User: Which surface of the target does this nanobody cover? The target is a lytic transglycosylase from Burkholderiales.

Target sequence: MLGRWGLLLCLAALLEAAPAHAERNCWIEAGARYRIDPGLLYAIAQLESGLNPRALGRNRDGSRDVGLMQINSSHLPLLARYGIGEEQLYDPCVSIHVAAWLLAGNFQRMGHSWTAVGAYNAASPGKRSLYASKIYRQLDPQTAARLTGAIDGASSREAPQR

Starting nanobody: QVQLQESGGGLVQAGGSLRLSCAKSGRSSRIFGMGWFRQAPGKEREFVAAIIFAGGTTNYADSVKGRFTILRDKGMNTAYLQMNSLEPEDTAVYYCAAKTLPDIFSLEFAFWGQGTQVTVSS

In silico complex, binder last:
């Protein structure tokens, strides 16, 4: 009897620790809105926060990385013009849509490439390449298959390094 | 999805005031902002005012600045358009529109009300 109760508590804790299930429509919705594979957005969230919508990082320059997608606080002045403040960045769906919007901007500016994916996190070419490789390793097999032609076809010279 | 209902339209003399309201119904998608548009007979629909709920940021068409004020309810389900110093040129059908999260970075509004008539007589 006690073992069944302990098992239920463990399952409840796992469900609470993985709010990504409540966010499933937001991955597909943001992906469709910005033409980004939902699996790519999910891999970014996994790398950035371990899928923790309450995550908060602090950077040496005094900026913060907020929420599920680790949105940098330097974006707050621009986001405020759209009605998105720091508190809203802890909302998983807001975090996903903001991240997708920023990544789409990178694709627009830099081409549909792994360098643009790397620019989500890093400014320098070396750090961008490293970040892109980490994202690539987070991909599930189906997402990796979908992205192999789609991103490589846009910029084959920028394929992720292993 | 999002259902919007305008109210408060009607007939008013020039120089008068009206207050329009737009209410979102149900527990549908979260609204990040609302706007008002208007369409006079024979003219294209034009922007009037908009408000972003979280920050309270407002924007107005030049033709209504200083006369119209857009306001929001604390519950973030209702926007109001206070129209003062009304002129015959303000006569139009006034439409409410709402932004949800997928269109928050777009200039387009996803959901629209049915409209309410405002008529300003000389």
């Amino acid at each position: 009897m006690l073992g069944r109760w302990g098992l239920l508590l463990c399952l409840a804790a796992l469900l609470e620790a993985a709010p990504a299930h409540a966010e499933r429509n937001c991955w597909i919705e943001a992906g469709a809105r910005y033409r980004i594979d939902p699996g790519l957005l999910y891999a970014i969230a996994q790398l950035e926060s371990g899928l923790n919508p309450r995550a908060l990082g602090r950077n040496r320059d005094g900026s913060r990385d907020v929420g599920l997608m680790q949105i940098n606080s330097s974006h707050l002045p621009l986001l405020a013009r759209y009605g998105i403040g720091e508190e809203q960045l802890y909302d998983p769906c807001v975090s996903i849509h903001v991240a997708a919007w920023l990544l789409a901007g990178n694709f627009q500016r830099m081409g549909h490439s792994w360098t643009a994916v790397g620019a989500y996190n890093a400014a320098s070419p070396g750090k961008r390449s490293l970040y892109a490789s980490k994202i690539y390793r987070q991909l599930d097999p189906q997402t990796a298959a979908r992205l192999t032609g789609a991103i490589d076809g846009a910029s084959s010279r920028e394929a992720p390094q292993r | 999805q999002v259902q919007l209902q305008e109210s408060g339209g009607g007939l008013v003399q020039a120089g008068g005031s009206l207050r329009l309201s737009c209410a979102k119904s149900g527990r549908s998608s979260r609204i990040f902002g609302m706007g008002w548009f208007r369409q006079a007979p024979g003219k294209e629909r034009e922007f009037v005012a908009a408000i972003i709920f979280a920050g309270g940021t407002t924007n107005y068409a030049d033709s209504v600045k200083g006369r119209f004020t857009i306001l929001r309810d604390k519950g973030m389900n209702t926007a109001y358009l206070q129209m003062n110093s009304l002129e015959p040129e303000d006569t139009a059908v006034y439409y409410c529109a709402a932004k949800t999260l997928p269109d928050i970075f777009s200039l387009e509004f996803a959901f629209w009300g049915q409209g309410t008539q405002v008529t300003v007589s000389s």

Model: It covers a mostly helical patch with a few loop residues. Target Leu79, Tyr82, Ile84, Val94, Val98 and Trp101 offer nonpolar surface, alongside polar groups such as Glu29, Arg33, Gln88 and Asp91. Numbering is sequential along each chain, with no antibody scheme. All structures and binding effects here are computed, not measured, and may be mistaken.

Each variant is compared with the template, meaning the best design so far, which is initially your starting nanobody.

User: I'm planning to introduce tyrosine in place of Phe105 in the binder's CDR3. What happens to binding?

Model: Predicted binding decreases sharply. Phe105 nestles against target Leu79, Tyr82, Ile84, Val98 and Trp101, whereas the tyrosine variant has no reliable pose. Tyrosine adds only a hydroxyl, but burying that group in greasy surroundings probably costs hydrogen bonds to water and may crowd the ring.

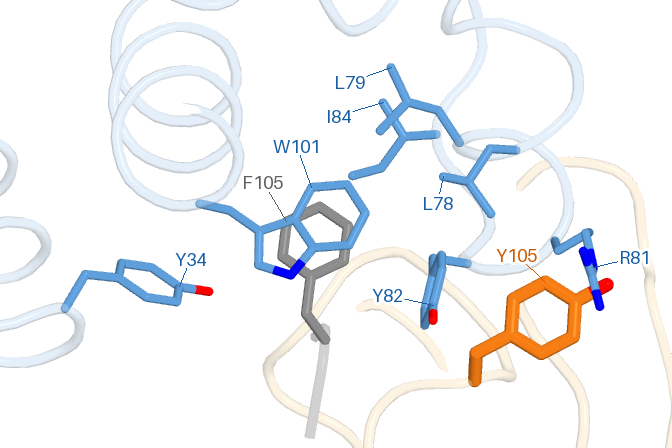
Tyrosine in place of binder Phe105, overlaid on the template's pose near target Leu79, Tyr82, Ile84 and Trp101, with the old side chain gray, the new one orange and target residues blue. These views use one predicted model apiece and draw its polar contacts as dashes; the text goes by what most predictions agree on, which may be fewer bonds.

User: What does tyrosine in place of Asp103 do to the binder's affinity for the target?

Model: It lowers predicted affinity greatly. This CDR3 aspartate only grazes target Arg33, and with tyrosine the binder cannot be placed with confidence. So light a contact doesn't explain the loss, though the aspartate may help shape the loop or complement nearby positive charge.

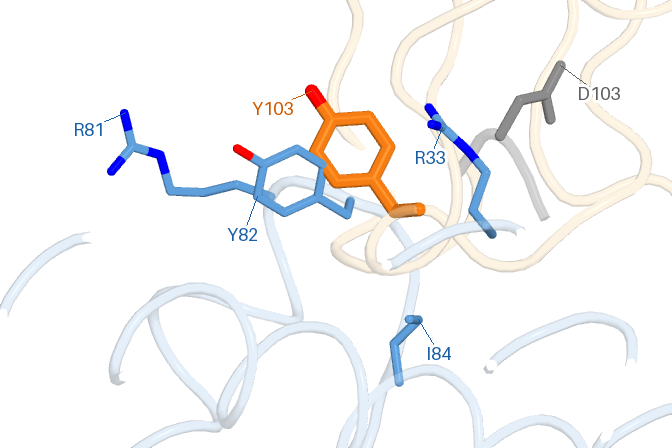
Tyrosine in place of binder Asp103, overlaid on the template's pose near target Arg33, Arg81 and Tyr82.

User: Is glycine in place of Ser28 tolerated without loss of affinity?

Model: Yes, and predicted affinity even improves greatly. Neither residue at this CDR1 position touches the target steadily, but the binder settles differently. Binder Ser29 gains a hydrogen bond to target Glu29, binder Ile52 meets target Gln88, and binder Leu107 meets target Tyr82, while binder Leu101 leaves target Val94.

Glycine allows backbone angles that serine disfavors, which may let the loop adopt a better fit. This variant becomes the template.

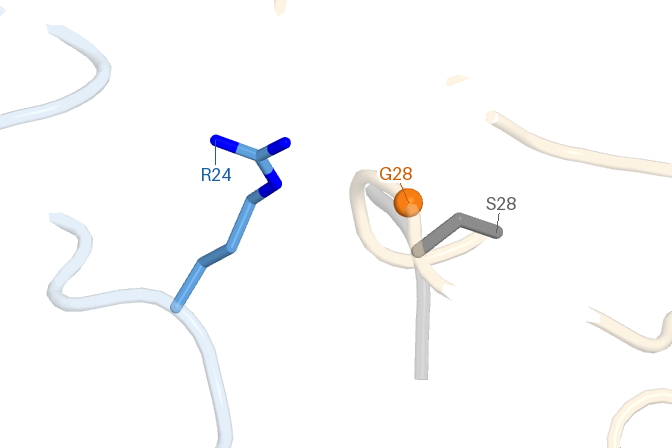
Glycine in place of binder Ser28 near target Arg24, with the earlier binder overlaid on the variant's pose.

User: Suppose I introduce alanine in place of the binder's Ser29. What happens to binding?

Model: Binding is predicted to decrease. The CDR1 serine hydrogen-bonds to target Glu29, while alanine hardly reaches it. Since the mutation removes just the hydroxyl, that bond to the carboxylate is the likely thing missing.

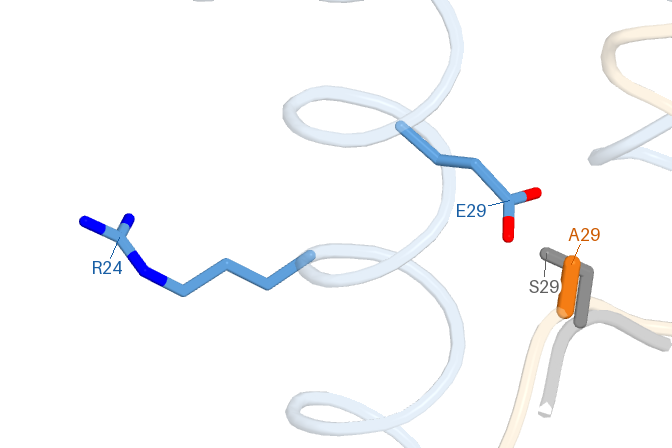
Alanine in place of binder Ser29, shown with target Arg24 and Glu29.

User: What does asparagine in place of Arg27 do to affinity?

Model: It lowers the computed affinity by a wide margin. Neither side chain makes a lasting target contact from this CDR1 position, yet the pose moves. Binder Phe32, Ile52 and Leu107 lose their packing against target Val94, Gln88 and Tyr82, respectively, while binder Leu101 returns to Val94. The effect looks indirect, perhaps acting through loop shape or charge.

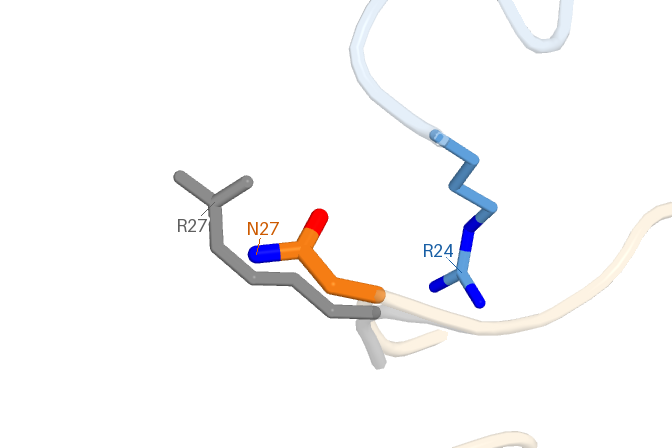
Asparagine in place of binder Arg27 near target Arg24, with the template overlaid on the variant's pose.

User: With Gly28 now in the template, is tyrosine in place of Phe105 tolerated?

Model: No, much of the predicted affinity is lost again. Phe105 still rests among target Leu79, Tyr82, Ile84, Val98 and Trp101, and tyrosine again leaves no dependable pose. The same result in both backgrounds suggests that this nonpolar site has little room for a hydroxyl.

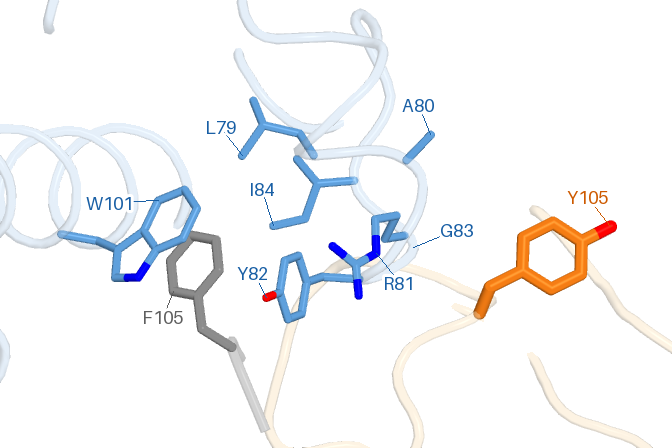
Tyrosine in place of binder Phe105, overlaid on the Gly28 template's pose near target Leu79, Tyr82, Ile84 and Trp101.

User: I'm planning to put tryptophan in place of Gly55 in CDR2. How does binding respond?

Model: Modelled binding falls steeply. Gly55 just brushes target Glu87 and Gln88, and the tryptophan variant finds no convincing placement. The large indole may not fit there, or the loop may need glycine's backbone freedom to turn.

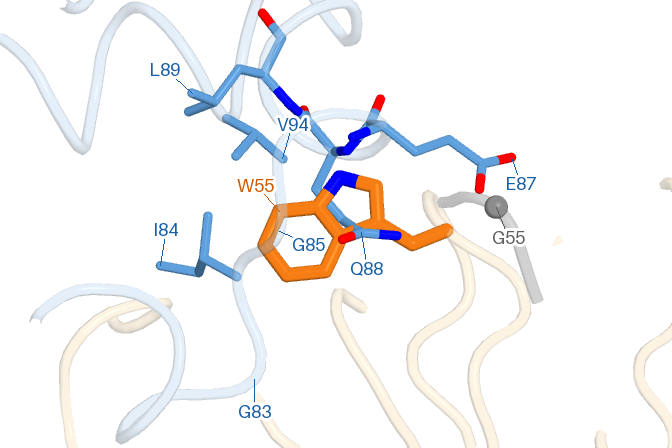
Tryptophan in place of binder Gly55, overlaid on the template's pose near target Gly85, Glu87 and Gln88.

User: What does histidine in place of Ser106 do to affinity?

Model: It lowers the expected affinity substantially. This CDR3 serine skims target Tyr82, and with histidine the pose becomes uncertain. The contacts don't reveal why, although a bulkier ring could disturb how the loop presents neighboring Phe105.

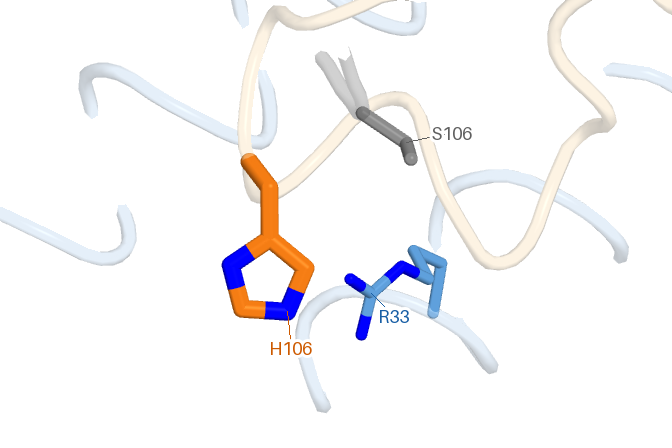
Histidine in place of binder Ser106, shown with target Arg33.

User: Is valine in place of Ala54 tolerated without loss of affinity?

Model: No, predicted affinity drops a long way. In the template, this CDR2 alanine lies against target Asp91 and makes a backbone hydrogen bond to target Gln88. Valine instead leans on target Gly83 in a shifted pose. Binder Ser29 loses its bond to target Glu29 and binder Leu107 leaves target Tyr82, although binder Leu101 regains target Val94.

Valine branches right beside the backbone, so it probably cannot sit as close as alanine does.

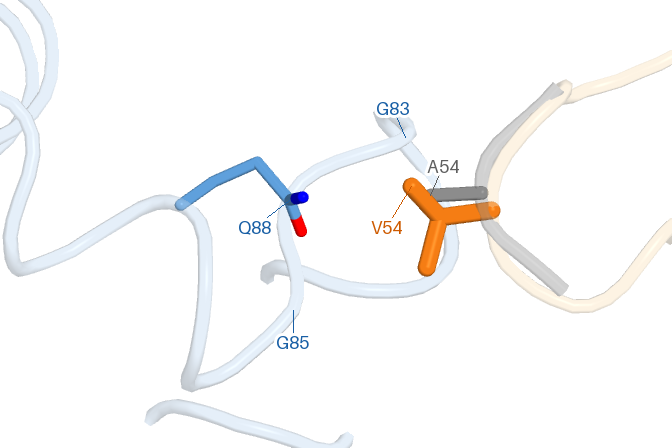
Valine in place of binder Ala54 near target Gly83, Gly85 and Gln88, with the template overlaid on the variant's pose.

User: If I introduce glutamine in place of Phe32, what happens to binding?

Model: The prediction is a large decrease. From CDR1, Phe32 covers target Gly83, Ile84 and Val94, while the glutamine variant has no trustworthy pose. A flexible polar amide is probably a poor substitute for a flat ring on this largely nonpolar surface.

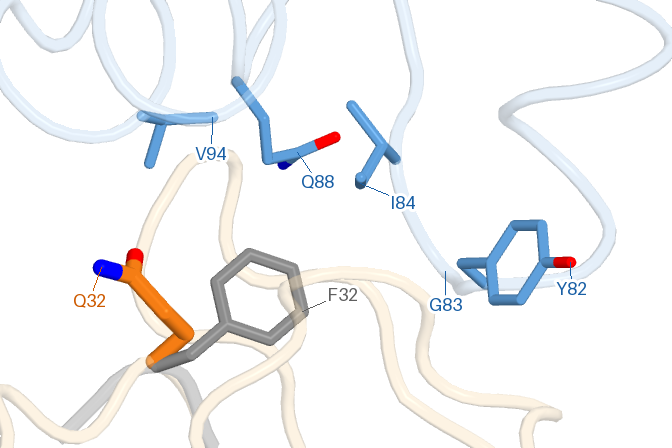
Glutamine in place of binder Phe32, overlaid on the template's pose near target Gly83, Ile84 and Val94.

User: What does proline in place of Phe105 do to affinity?

Model: It cuts predicted affinity severely. The phenylalanine's contacts with target Leu79, Tyr82, Ile84, Val98 and Trp101 give way to an unresolved pose. Proline is largely nonpolar, but it lacks the aromatic ring's reach and constrains the backbone, so avoiding polar groups is apparently not enough here.

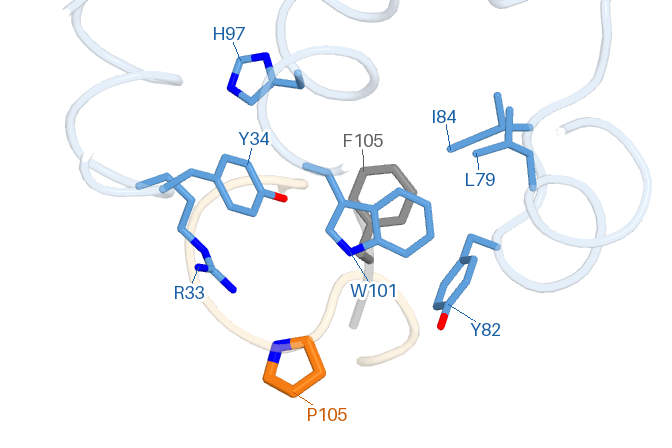
Proline in place of binder Phe105, overlaid on the template's pose near target Leu79, Tyr82, Ile84 and Trp101.

User: Is threonine in place of Phe105 tolerated?

Model: No, the computed loss of affinity is large. Of the phenylalanine's target partners, threonine keeps only Trp101. The pose also shifts, and binder Ile52 loses contact with target Gly83. Taken with tyrosine and proline, this suggests that the site needs both the shape of the ring and its wholly nonpolar character.

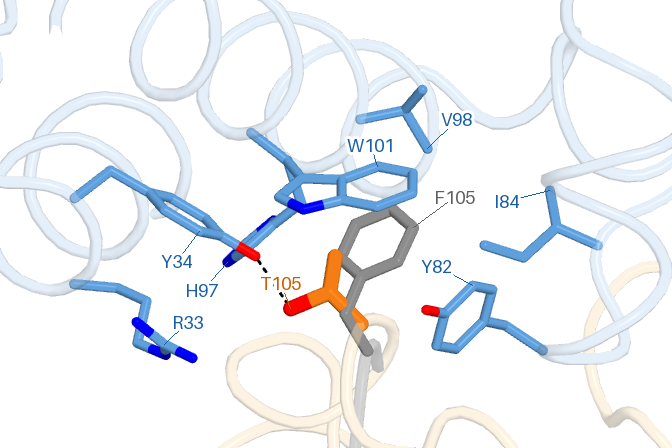
Threonine in place of binder Phe105, shown with target Tyr82, Ile84, Val98 and Trp101.

User: I'm planning to introduce threonine in place of Ile104. What happens to binding?

Model: Predicted binding weakens greatly. This CDR3 isoleucine presses against target Ile84, and with threonine no clear pose emerges. Both residues branch near the backbone, so the loss more likely comes from trading hydrocarbon surface for a hydroxyl next to a greasy partner.

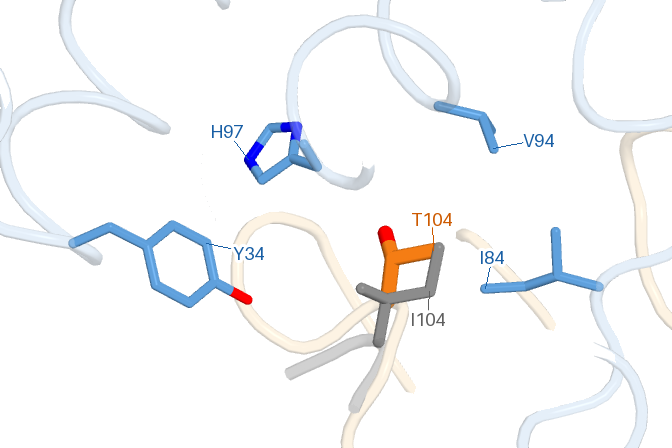
Threonine in place of binder Ile104, overlaid on the template's pose near target Ile84, Val94 and His97.

User: What does leucine in place of Pro102 do to the binder's affinity?

Model: It raises predicted affinity. Both residues at this CDR3 position lie against target Glu29 and Arg33 and make a backbone hydrogen bond to Arg33, so the contacts alone don't account for the gain. Leucine may cover the hydrocarbon stems of those charged side chains more fully, or let the loop relax. This variant becomes the template, carrying Gly28 and Leu102.

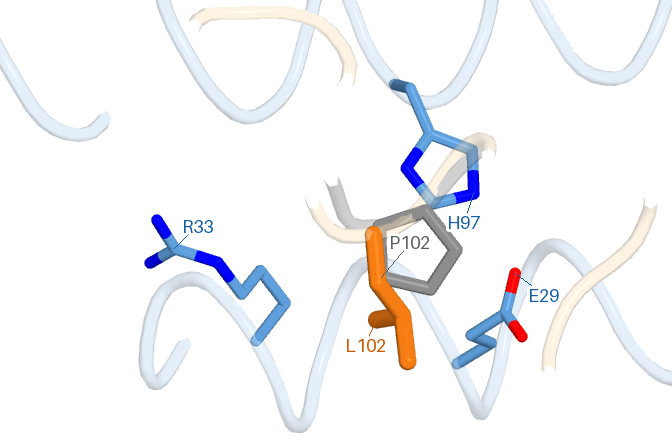
Leucine in place of binder Pro102, shown with target Glu29, Arg33 and His97.

User: Is threonine in place of Ile52 tolerated without loss of affinity?

Model: Yes, with predicted affinity about unchanged. The CDR2 isoleucine rests on target Gln88, and threonine keeps that contact while adding a hydrogen bond to it. However, binder Thr57 loses its hydrogen bond to target Glu87, so the gain and loss may cancel. The template keeps Ile52.

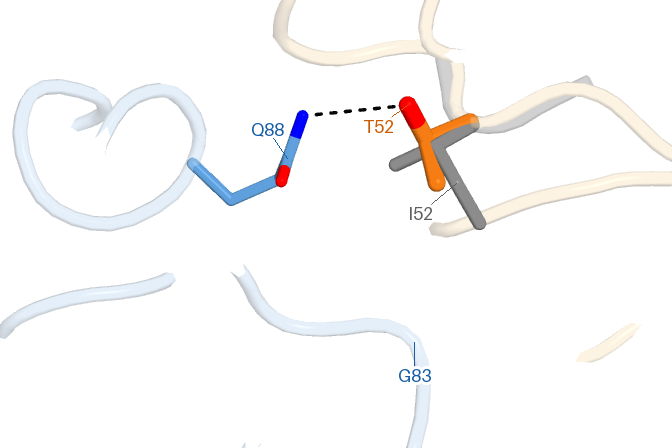
Threonine in place of binder Ile52, shown with target Gly83 and Gln88.

User: Which design comes out best, and what does this target want from a binder?

Model: The best has glycine in place of Ser28 and leucine in place of Pro102. It is predicted to bind far better than the starting nanobody, with a confidently modelled interface.

Final sequence: QVQLQESGGGLVQAGGSLRLSCAKSGRGSRIFGMGWFRQAPGKEREFVAAIIFAGGTTNYADSVKGRFTILRDKGMNTAYLQMNSLEPEDTAVYYCAAKTLLDIFSLEFAFWGQGTQVTVSS

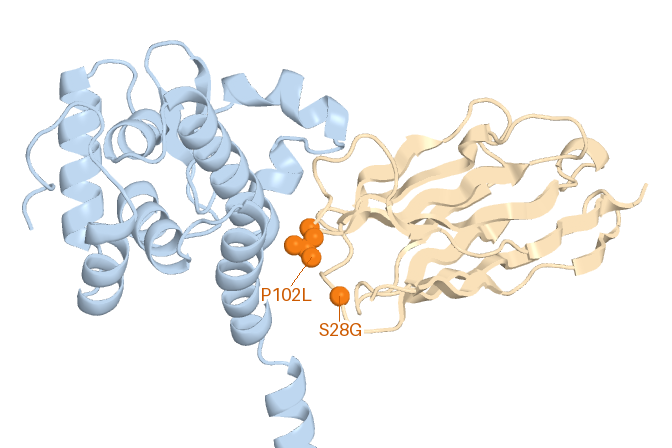
The whole final complex, with the target pale blue, the binder pale orange and the mutations to Gly28 and Leu102 marked by orange spheres.

The predictions favor a nonpolar center: binder Phe105 among target Leu79, Tyr82, Ile84, Val98 and Trp101, supported by binder Phe32 and Ile104 around target Ile84. Binder Leu102 suits target Glu29 and Arg33 better than proline does.

Around that center, they favor a hydroxyl at binder position 29 for target Glu29, and a small alanine at binder position 54 beside target Gln88 and Asp91. Binder position 52 accepts isoleucine or threonine. Other contacts are present but untested by mutation: binder Arg30 forms a salt bridge with target Asp91, binder Thr57 hydrogen-bonds to target Glu87 and Gln88, binder Leu101 meets target His97, and binder Leu107 meets target Arg81 and Tyr82.

On the binder, the predictions argue against polar or smaller replacements for Phe32, Ile104 and Phe105, and against added bulk at Ala54, Gly55, Asp103 and Ser106. They also favor Arg27 and Gly28, so a loop residue should not be assumed free to change just because it makes no steady contact with the target.